Researcher: The target is an ESX-1 secretion-associated protein from Pseudonocardiaceae.

Target sequence: MKSVEAVCATLVEDAKKWRAGADAMEGGARAAGGLAMDERQFGATADNRGVVTAYATLQQKLIKLVSGAVTEFNKIGDTLSLTAQTYLMEDQAGEHAMRRLEDRL

Starting nanobody: DVQLVESGGGLVQAGGSLRLSCAASGFTFSDNVMYWGRQAPGKGREWVSGISQRGSVAAYASSVKGRFTISRDNAKNTLYLQMNNLKPEDTALYYCARVVDDRYGSFYWGQGTQVTVSS

Predicted starting complex, target first:
């Protein structure tokens, strides 16, 4: 059976993993945003112009989707951290009061 | 060396407002959940508010919800508590705190800043 402290430590470690996942995805989004399509790669045909437009459209949709996921992963991590560490603070206050009473008996 | 230095306390009339600040140094502020707590004379420690590392999630004790707002500025390593509609029962030493590396029951807190609310 795990203690409150052990459960909360696990939640804090999980929070770090969610935030690290967000950081990795943000790096991927920046790299994808740095990829440029140049007409020189395809020439000036109508198909080449359609390909460049389609590529830019997909790139922007992907960046937006990944950026949204980054936000949500960070929110998950932040919520886990705050919840776990708030429990630790409240639990220690209760334990401290009980210990003082026991010491006097 | 870790330091948490609270300021902005003082004497205020009931119904008034104060904004507390906590300047942090000696650790990576943005990696830490931060808290405000308070202790009135003759009473135990009371948790007041907490805020996540990036400031996106905040929580409040029921006694202050709707009146107090916690915030942080990670570029300035500073934690804030905006206190509105203050009541005499809010009179206490207010301190900011952080959890020490998930060691159970270990918190760093500053010396605190006194808030006194007169009726």
């Amino acid at each position: 059976m795990k203690s409150v402290e052990a459960v909360c430590a696990t939640l804090v470690e999980d929070a770090k993993k969610w935030r690290a996942g967000a950081d990795a995805m943000e790096g991927g989004a920046r790299a994808a945003g740095g990829l440029a399509m140049d007409e020189r790669q395809f020439g000036a045909t109508a198909d080449n112009r359609g390909v460049v437009t389609a590529y830019a459209t997909l790139q922007q949709k992907l960046i937006k989707l990944v950026s949204g996921a980054v936000t949500e992963f960070n929110k998950i991590g932040d919520t886990l951290s705050l919840t776990a560490q708030t429990y630790l603070m409240e639990d220690q206050a209760g334990e401290h009061a009980m210990r003082r009473l026991e010491d006097r008996l | 060396d870790v330091q948490l230095v609270e300021s902005g306390g003082g004497l205020v009339q009931a119904g008034g407002s104060l904004r507390l600040s906590c300047a942090a140094s000696g650790f990576t502020f943005s990696d830490n959940v931060m808290y405000w707590g308070r202790q009135a004379p003759g009473k135990g420690r009371e948790w007041v508010s907490g805020i996540s590392q990036r400031g996106s999630v905040a929580a409040y004790a029921s006694s202050v919800k709707g009146r107090f707002t916690i915030s942080r500025d990670n570029a300035k390593n500073t934690l804030y508590l905006q206190m509105n509609n203050l009541k005499p029962e809010d009179t206490a030493l207010y301190y900011c705190a952080r959890v020490v590396d998930d060691r159970y029951g270990s918190f760093y807190w500053g010396q605190g800043t006194q808030v006194t609310v007169s009726s």

Modeller: All structures and outcomes here are computed predictions, untested by experiment.

Researcher: With each chain numbered sequentially, what does S52F+Q53Y in the binder's CDR2 do?

Modeller: It is disfavored by the calculation, so the start remains the running best. Both polar side chains become bulky aromatics, but neither design can be placed reliably on the target, so contacts cannot explain the difference.

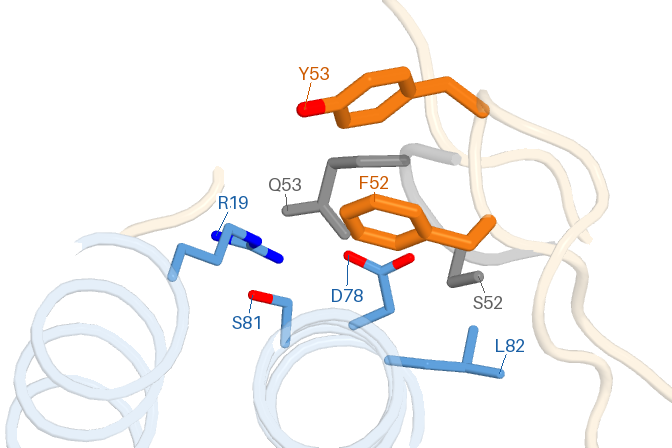
Binder S52F+Q53Y with target R19, D78, S81 and L82, showing old side chains in gray, new ones in orange and target residues in blue. Here and below, any dashes link polar atoms that lie close in one sampled model; the text follows the consensus of the predictions, so the two can differ.

Researcher: What about A58L+V99P+Y104L, spanning CDR2 and CDR3?

Modeller: This step is predicted to boost binding and becomes the running best. A defined binding mode appears, with binder L104 against target E5, A9 and L88, binder P99 against target Q85, and binder L58 grazing target L82. Leucine may suit that partly nonpolar patch better than tyrosine, but no substitution can take the credit alone.

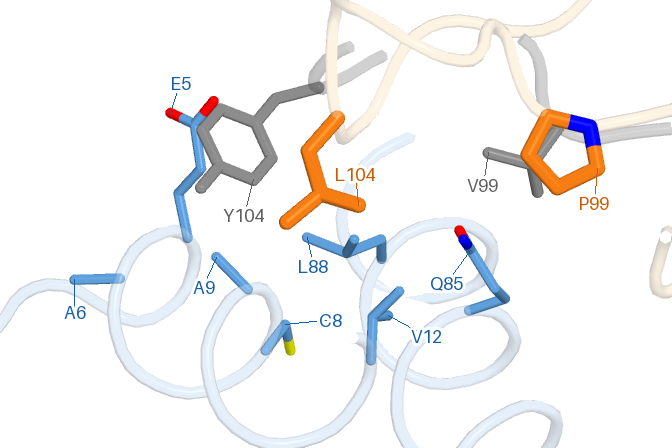
Binder Y104L and V99P with target E5, A6, C8, A9, V12, Q85 and L88.

Researcher: On that background, how does S52N+V57N fare?

Modeller: It is computed to be strongly unfavorable. In the running best, binder S52 hydrogen-bonds to target D78, while binder V57 rests on target D78, T79 and L82. With the asparagines, the placement becomes uncertain. Crowding at 52 or lost nonpolar contact at 57 could be responsible.

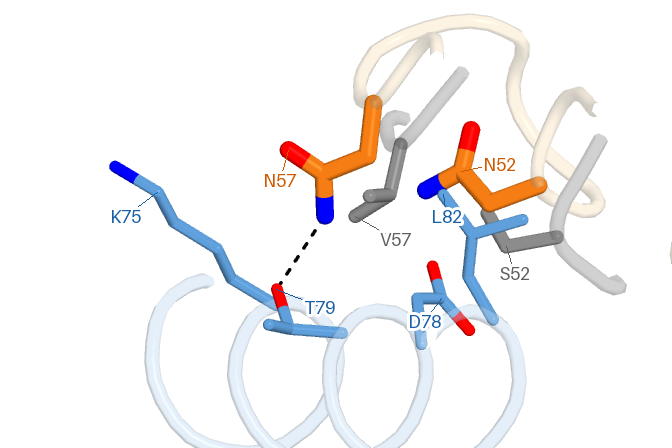
Binder S52N+V57N with target K75, D78, T79 and L82.

Researcher: And Y35N, in CDR1?

Modeller: That is predicted to diminish binding. Binder Y35 lies across target L82, Q85, T86 and M89, hydrogen-bonding to both the side chain and backbone of T86. The variant has no dependable binding mode. Asparagine is polar too, but probably lacks the reach and broad surface of tyrosine.

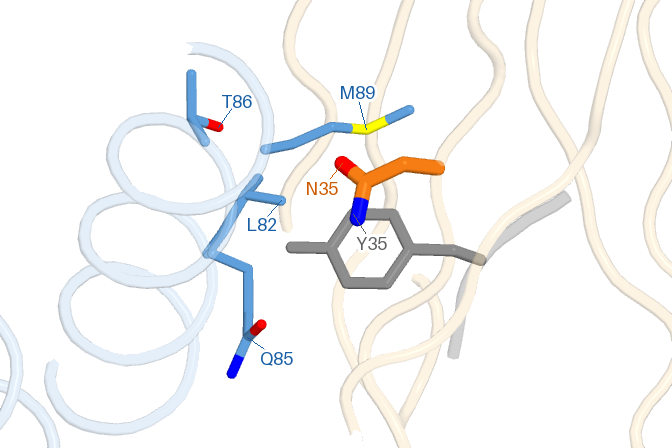
Binder Y35N with target L82, Q85, T86 and M89.

Researcher: What does S52H do alone?

Modeller: The calculation heavily disfavors it. Serine's hydrogen bond to target D78 gives way to an unresolved interface. I infer that binder position 52 has room only for a small side chain, which also fits the steps containing phenylalanine and asparagine there.

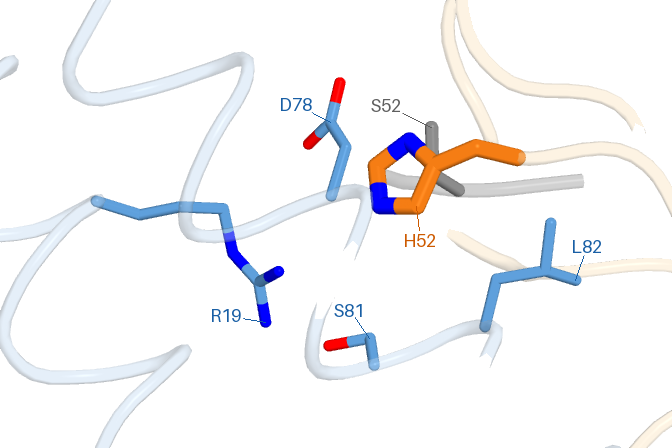
Binder S52H with target R19, D78, S81 and L82.

Researcher: What happens with P99A in CDR3?

Modeller: It is computed to be favorable and is carried forward. Alanine sits against target Q85 just as proline does, and the gains come further along the loop. The backbone of binder V100 now hydrogen-bonds to target Q85, while binder D101 contacts target V12 and forms a salt bridge with target R19. Removing proline's constraint may let the loop settle against the helices.

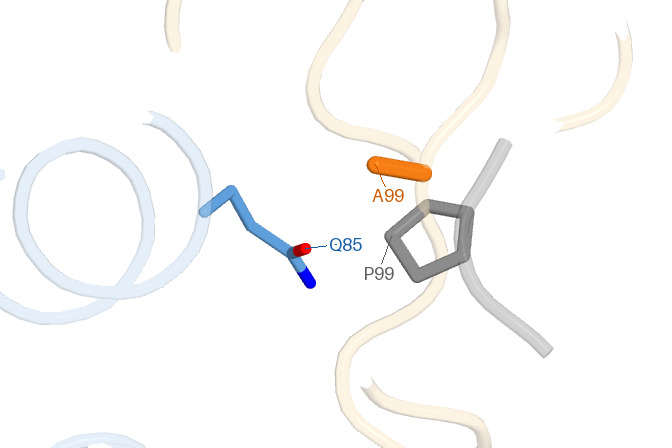
Binder P99A with target Q85.

Researcher: From there, how does Q53A+R54S+G105F compare?

Modeller: It is predicted to diminish binding sharply. Beforehand, binder Q53 hydrogen-bonds to target S81. Binder R54, though near the like charge of target R19, hydrogen-bonds to target N74 and forms a salt bridge with target D78. The backbone of binder G105 bonds to target Q92. Afterward, no clear placement remains. Stripping polar groups from CDR2 and adding a ring in place of glycine could each contribute.

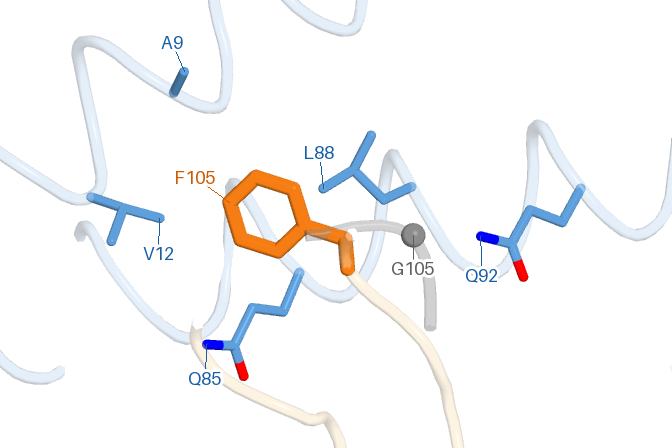
Binder G105F with target A9, V12, Q85, L88 and Q92.

Researcher: And V33P+R54S+L104V?

Modeller: This combination is strongly disfavored by the calculation, with no trustworthy complex. It removes the same arginine and alters binder V33, which lies against target S81, L82 and Q85, and binder L104, which covers target C8, A9, V12 and L88. Proline might distort CDR1, and valine reaches less far than leucine, but these effects cannot be separated.

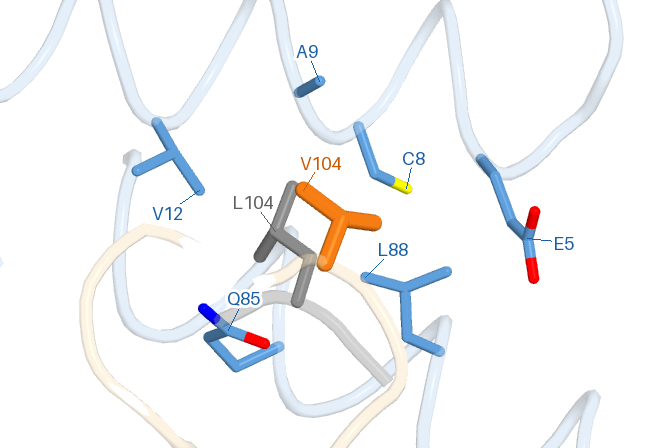
Binder L104V with target E5, C8, A9, V12, Q85 and L88.

Researcher: What comes of Y35I+D101Q?

Modeller: Predicted binding diminishes greatly, and the binder's position becomes uncertain. Isoleucine cannot supply tyrosine's hydrogen bonds to target T86. Binder D101 pairs with target R19 and hydrogen-bonds to target S81 and Q85, whereas glutamine is longer and uncharged. Either loss could matter.

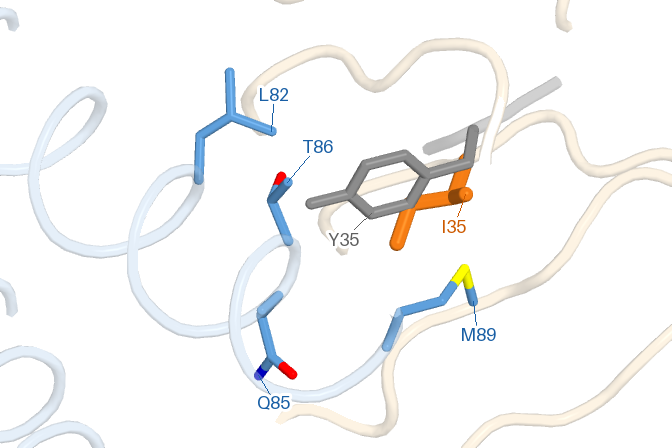
Binder Y35I with target L82, Q85, T86 and M89.

Researcher: How about L104P?

Modeller: It is computed to be roughly neutral, so the running best keeps leucine. Proline retains contact with target A9 and V12 but gives up C8 and L88. Target Q85 takes a backbone hydrogen bond from binder G105 instead of V100, and binder D101 loses its contacts with target V12 and S81. The loop seems able to rearrange at little net cost.

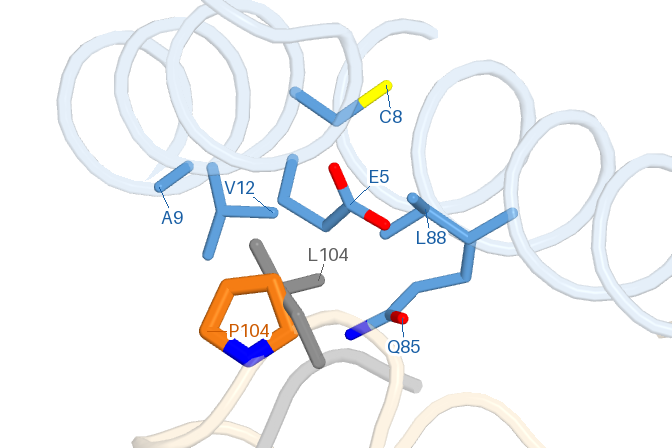
Binder L104P with target E5, C8, A9, V12, Q85 and L88.

Researcher: What is the prediction for Y35L+D101T+F107H?

Modeller: It is computed to be highly unfavorable, leaving no well-defined interface. Gone are the tyrosine that bonds to target T86 and the charge facing target R19. Binder F107, which leans on target L88, M89 and Q92, also becomes a more polar ring that may suit this largely nonpolar surface less well. Each substitution's share is unknown.

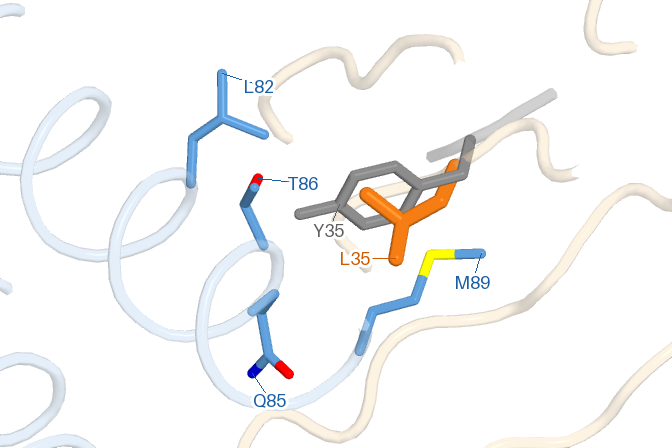
Binder Y35L with target L82, Q85, T86 and M89.

Researcher: Back in CDR2, what does Q53G+L58T do?

Modeller: The calculation disfavors it. Glycine drops the hydrogen bond to target S81, while threonine, like leucine, only brushes target L82. Binder S52 and the backbone of binder R54 also lose hydrogen bonds to target D78, although binder Y35 gains one to the backbone of target L82. Glycine may loosen CDR2.

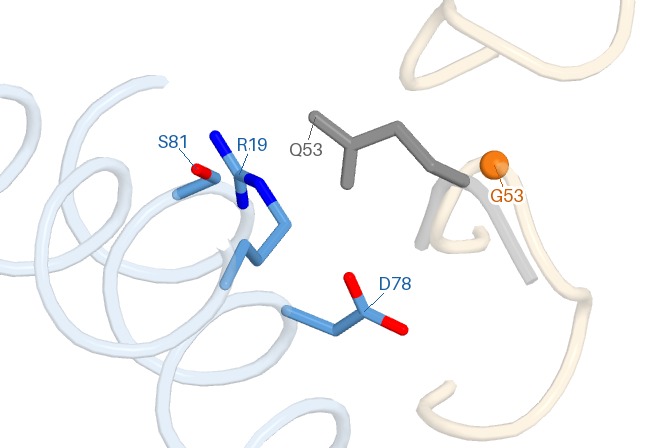
Binder Q53G with target R19, D78 and S81.

Researcher: And S52N+D101Q?

Modeller: That pair is predicted to diminish binding severely, and no reliable arrangement emerges. It replaces both the small hydroxyl at target D78 and the carboxylate at target R19, plausibly disturbing CDR2 and CDR3 together.

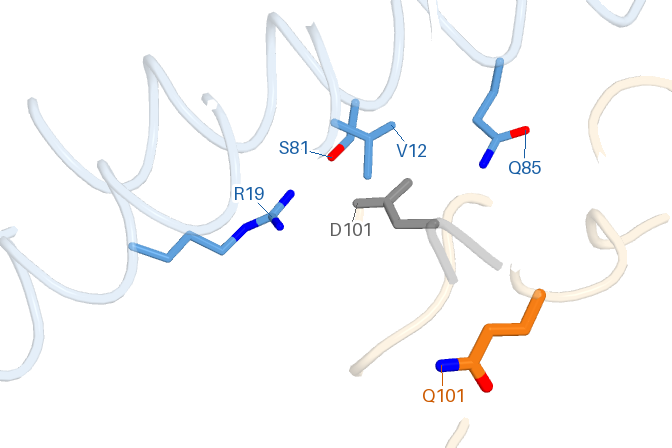
Binder D101Q, laid onto the earlier design's pose, with target V12, R19, S81 and Q85.

Researcher: How does V100I+D101A come out?

Modeller: It is disfavored by the calculation. Binder I100 keeps the backbone hydrogen bond to target Q85. Binder A101 bonds to target S81 through its backbone but lacks aspartate's contacts with target V12, R19 and Q85. The salt bridge from binder D102 to target K16 also disappears, as does the bond from binder S52 to target D78. The contacts point toward the missing aspartate, though this step does not isolate it.

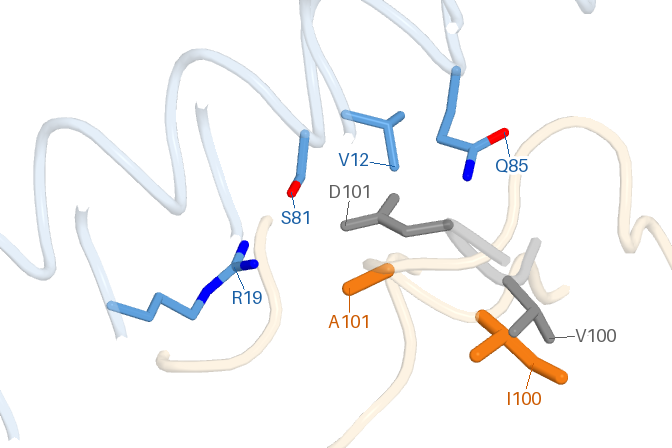
Binder V100I+D101A with target V12, R19, S81 and Q85.

Researcher: What about A99K?

Modeller: Lysine there is computed to be very unfavorable. Alanine tucks against target Q85, whereas the variant cannot be positioned with confidence. A long, charged side chain probably does not fit that space.

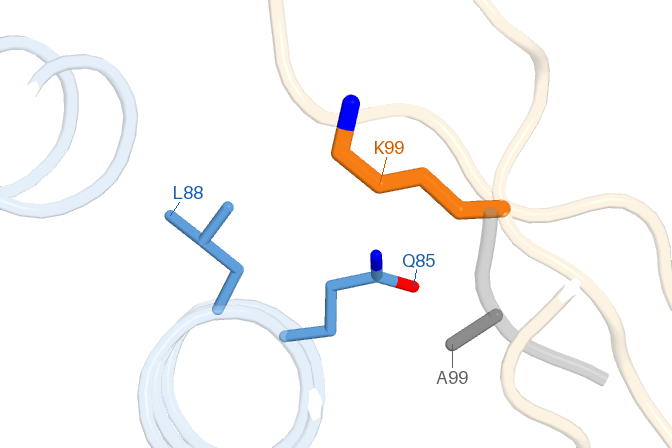
Binder A99K with target Q85 and L88.

Researcher: What does Q53N do?

Modeller: It is predicted to diminish binding. Glutamine hydrogen-bonds to target S81, while asparagine only skims target R19, D78 and S81. The amide is the same but the side chain is one carbon shorter, suggesting that reach matters.

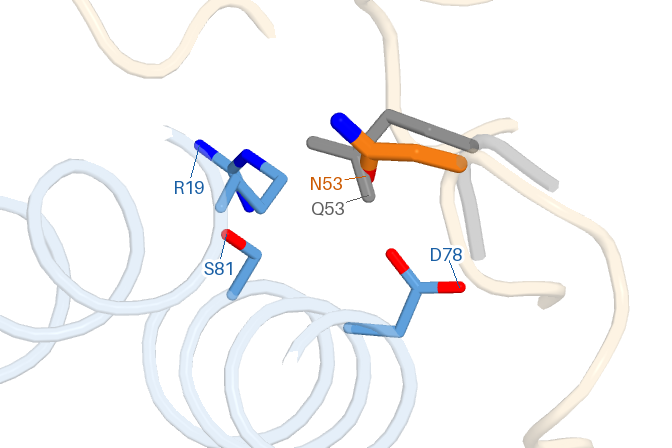
Binder Q53N with target R19, D78 and S81.

Researcher: And L58A+V100D?

Modeller: The calculation favors this step, making it the running best. Binder position 58 still grazes target L82, and binder D100 keeps the backbone bond to target Q85. Elsewhere, binder V57 gains contact with target K75 and binder Y35 loses contact with target L82. These shifts do not clearly explain the gain.

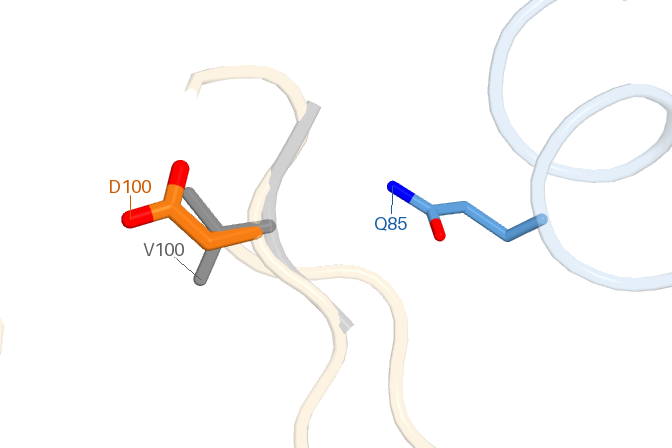
Binder V100D with target Q85.

Researcher: How does Q53H+V57T+L104W compare with that?

Modeller: It is computed to be unfavorable. Binder Q53, now hydrogen-bonded to target R19 and S81, becomes a histidine with only glancing contacts. Binder T57 trades target K75 and D78 for T79, and binder W104 trades target V12 for C8. Hydrogen bonds from binder S52 to target D78 and from the binder D100 backbone to target Q85 also go, suggesting that both loops sit less snugly.

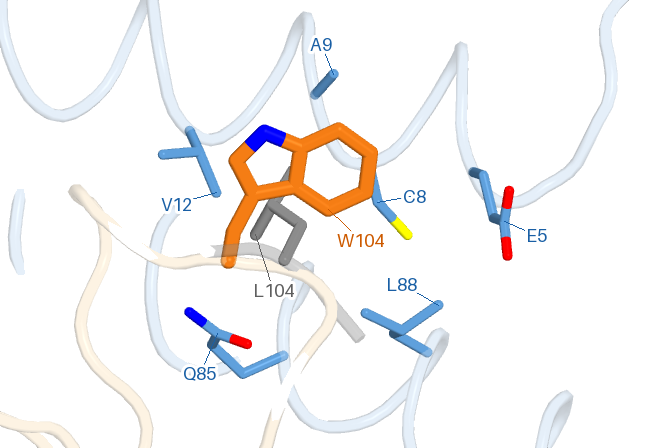
Binder L104W with target E5, C8, A9, V12, Q85 and L88.

Researcher: Which design is best overall?

Modeller: The one carrying V99A+V100D+Y104L relative to the start. The calculation strongly favors it over the starting design, and its interface is predicted with moderate confidence.

Its sequence is: DVQLVESGGGLVQAGGSLRLSCAASGFTFSDNVMYWGRQAPGKGREWVSGISQRGSVAAYASSVKGRFTISRDNAKNTLYLQMNNLKPEDTALYYCARADDDRLGSFYWGQGTQVTVSS

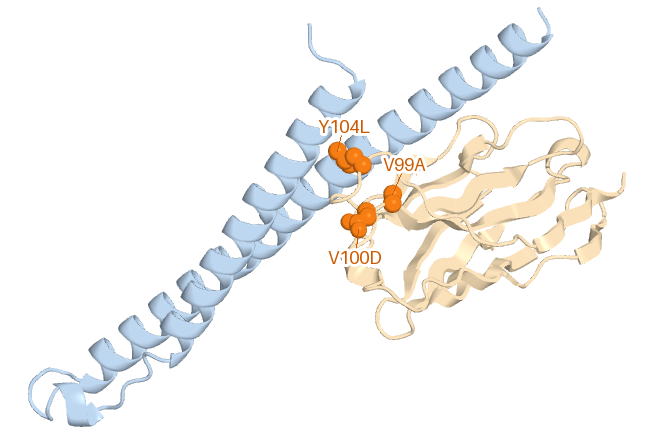
The whole final complex, with the target pale blue, the binder pale orange and side chains that differ from the start as orange spheres.

Researcher: What does this target want from a binder?

Modeller: The predictions favor nonpolar coverage of its helices, bordered by well-placed polar groups. Binder V33 and V57 cover target L82, and binder Y35 combines an aromatic surface with hydrogen bonds to target T86. Binder F107 and framework W47 and W109 gather around target M89. Leucine at binder position 104 meets target A9, V12 and L88, with proline about equally acceptable.

In the binder's CDR2, they favor a small serine at 52 facing target D78, which binder R54 and S56 also engage, and a glutamine at 53 long enough to reach target R19 and S81. In CDR3, they favor alanine at 99, acidic D101 and D102 opposite target R19 and K16, and backbone hydrogen bonds from binder 100 and 105 to target Q85 and Q92. Binder D100 and A58 are supported only as a pair.

Single substitutions argue against histidine at binder position 52, lysine at 99, and shortening 35 or 53 to asparagine. Replacing binder R54 or D101 is also consistently disfavored, though that evidence comes only from combined substitutions.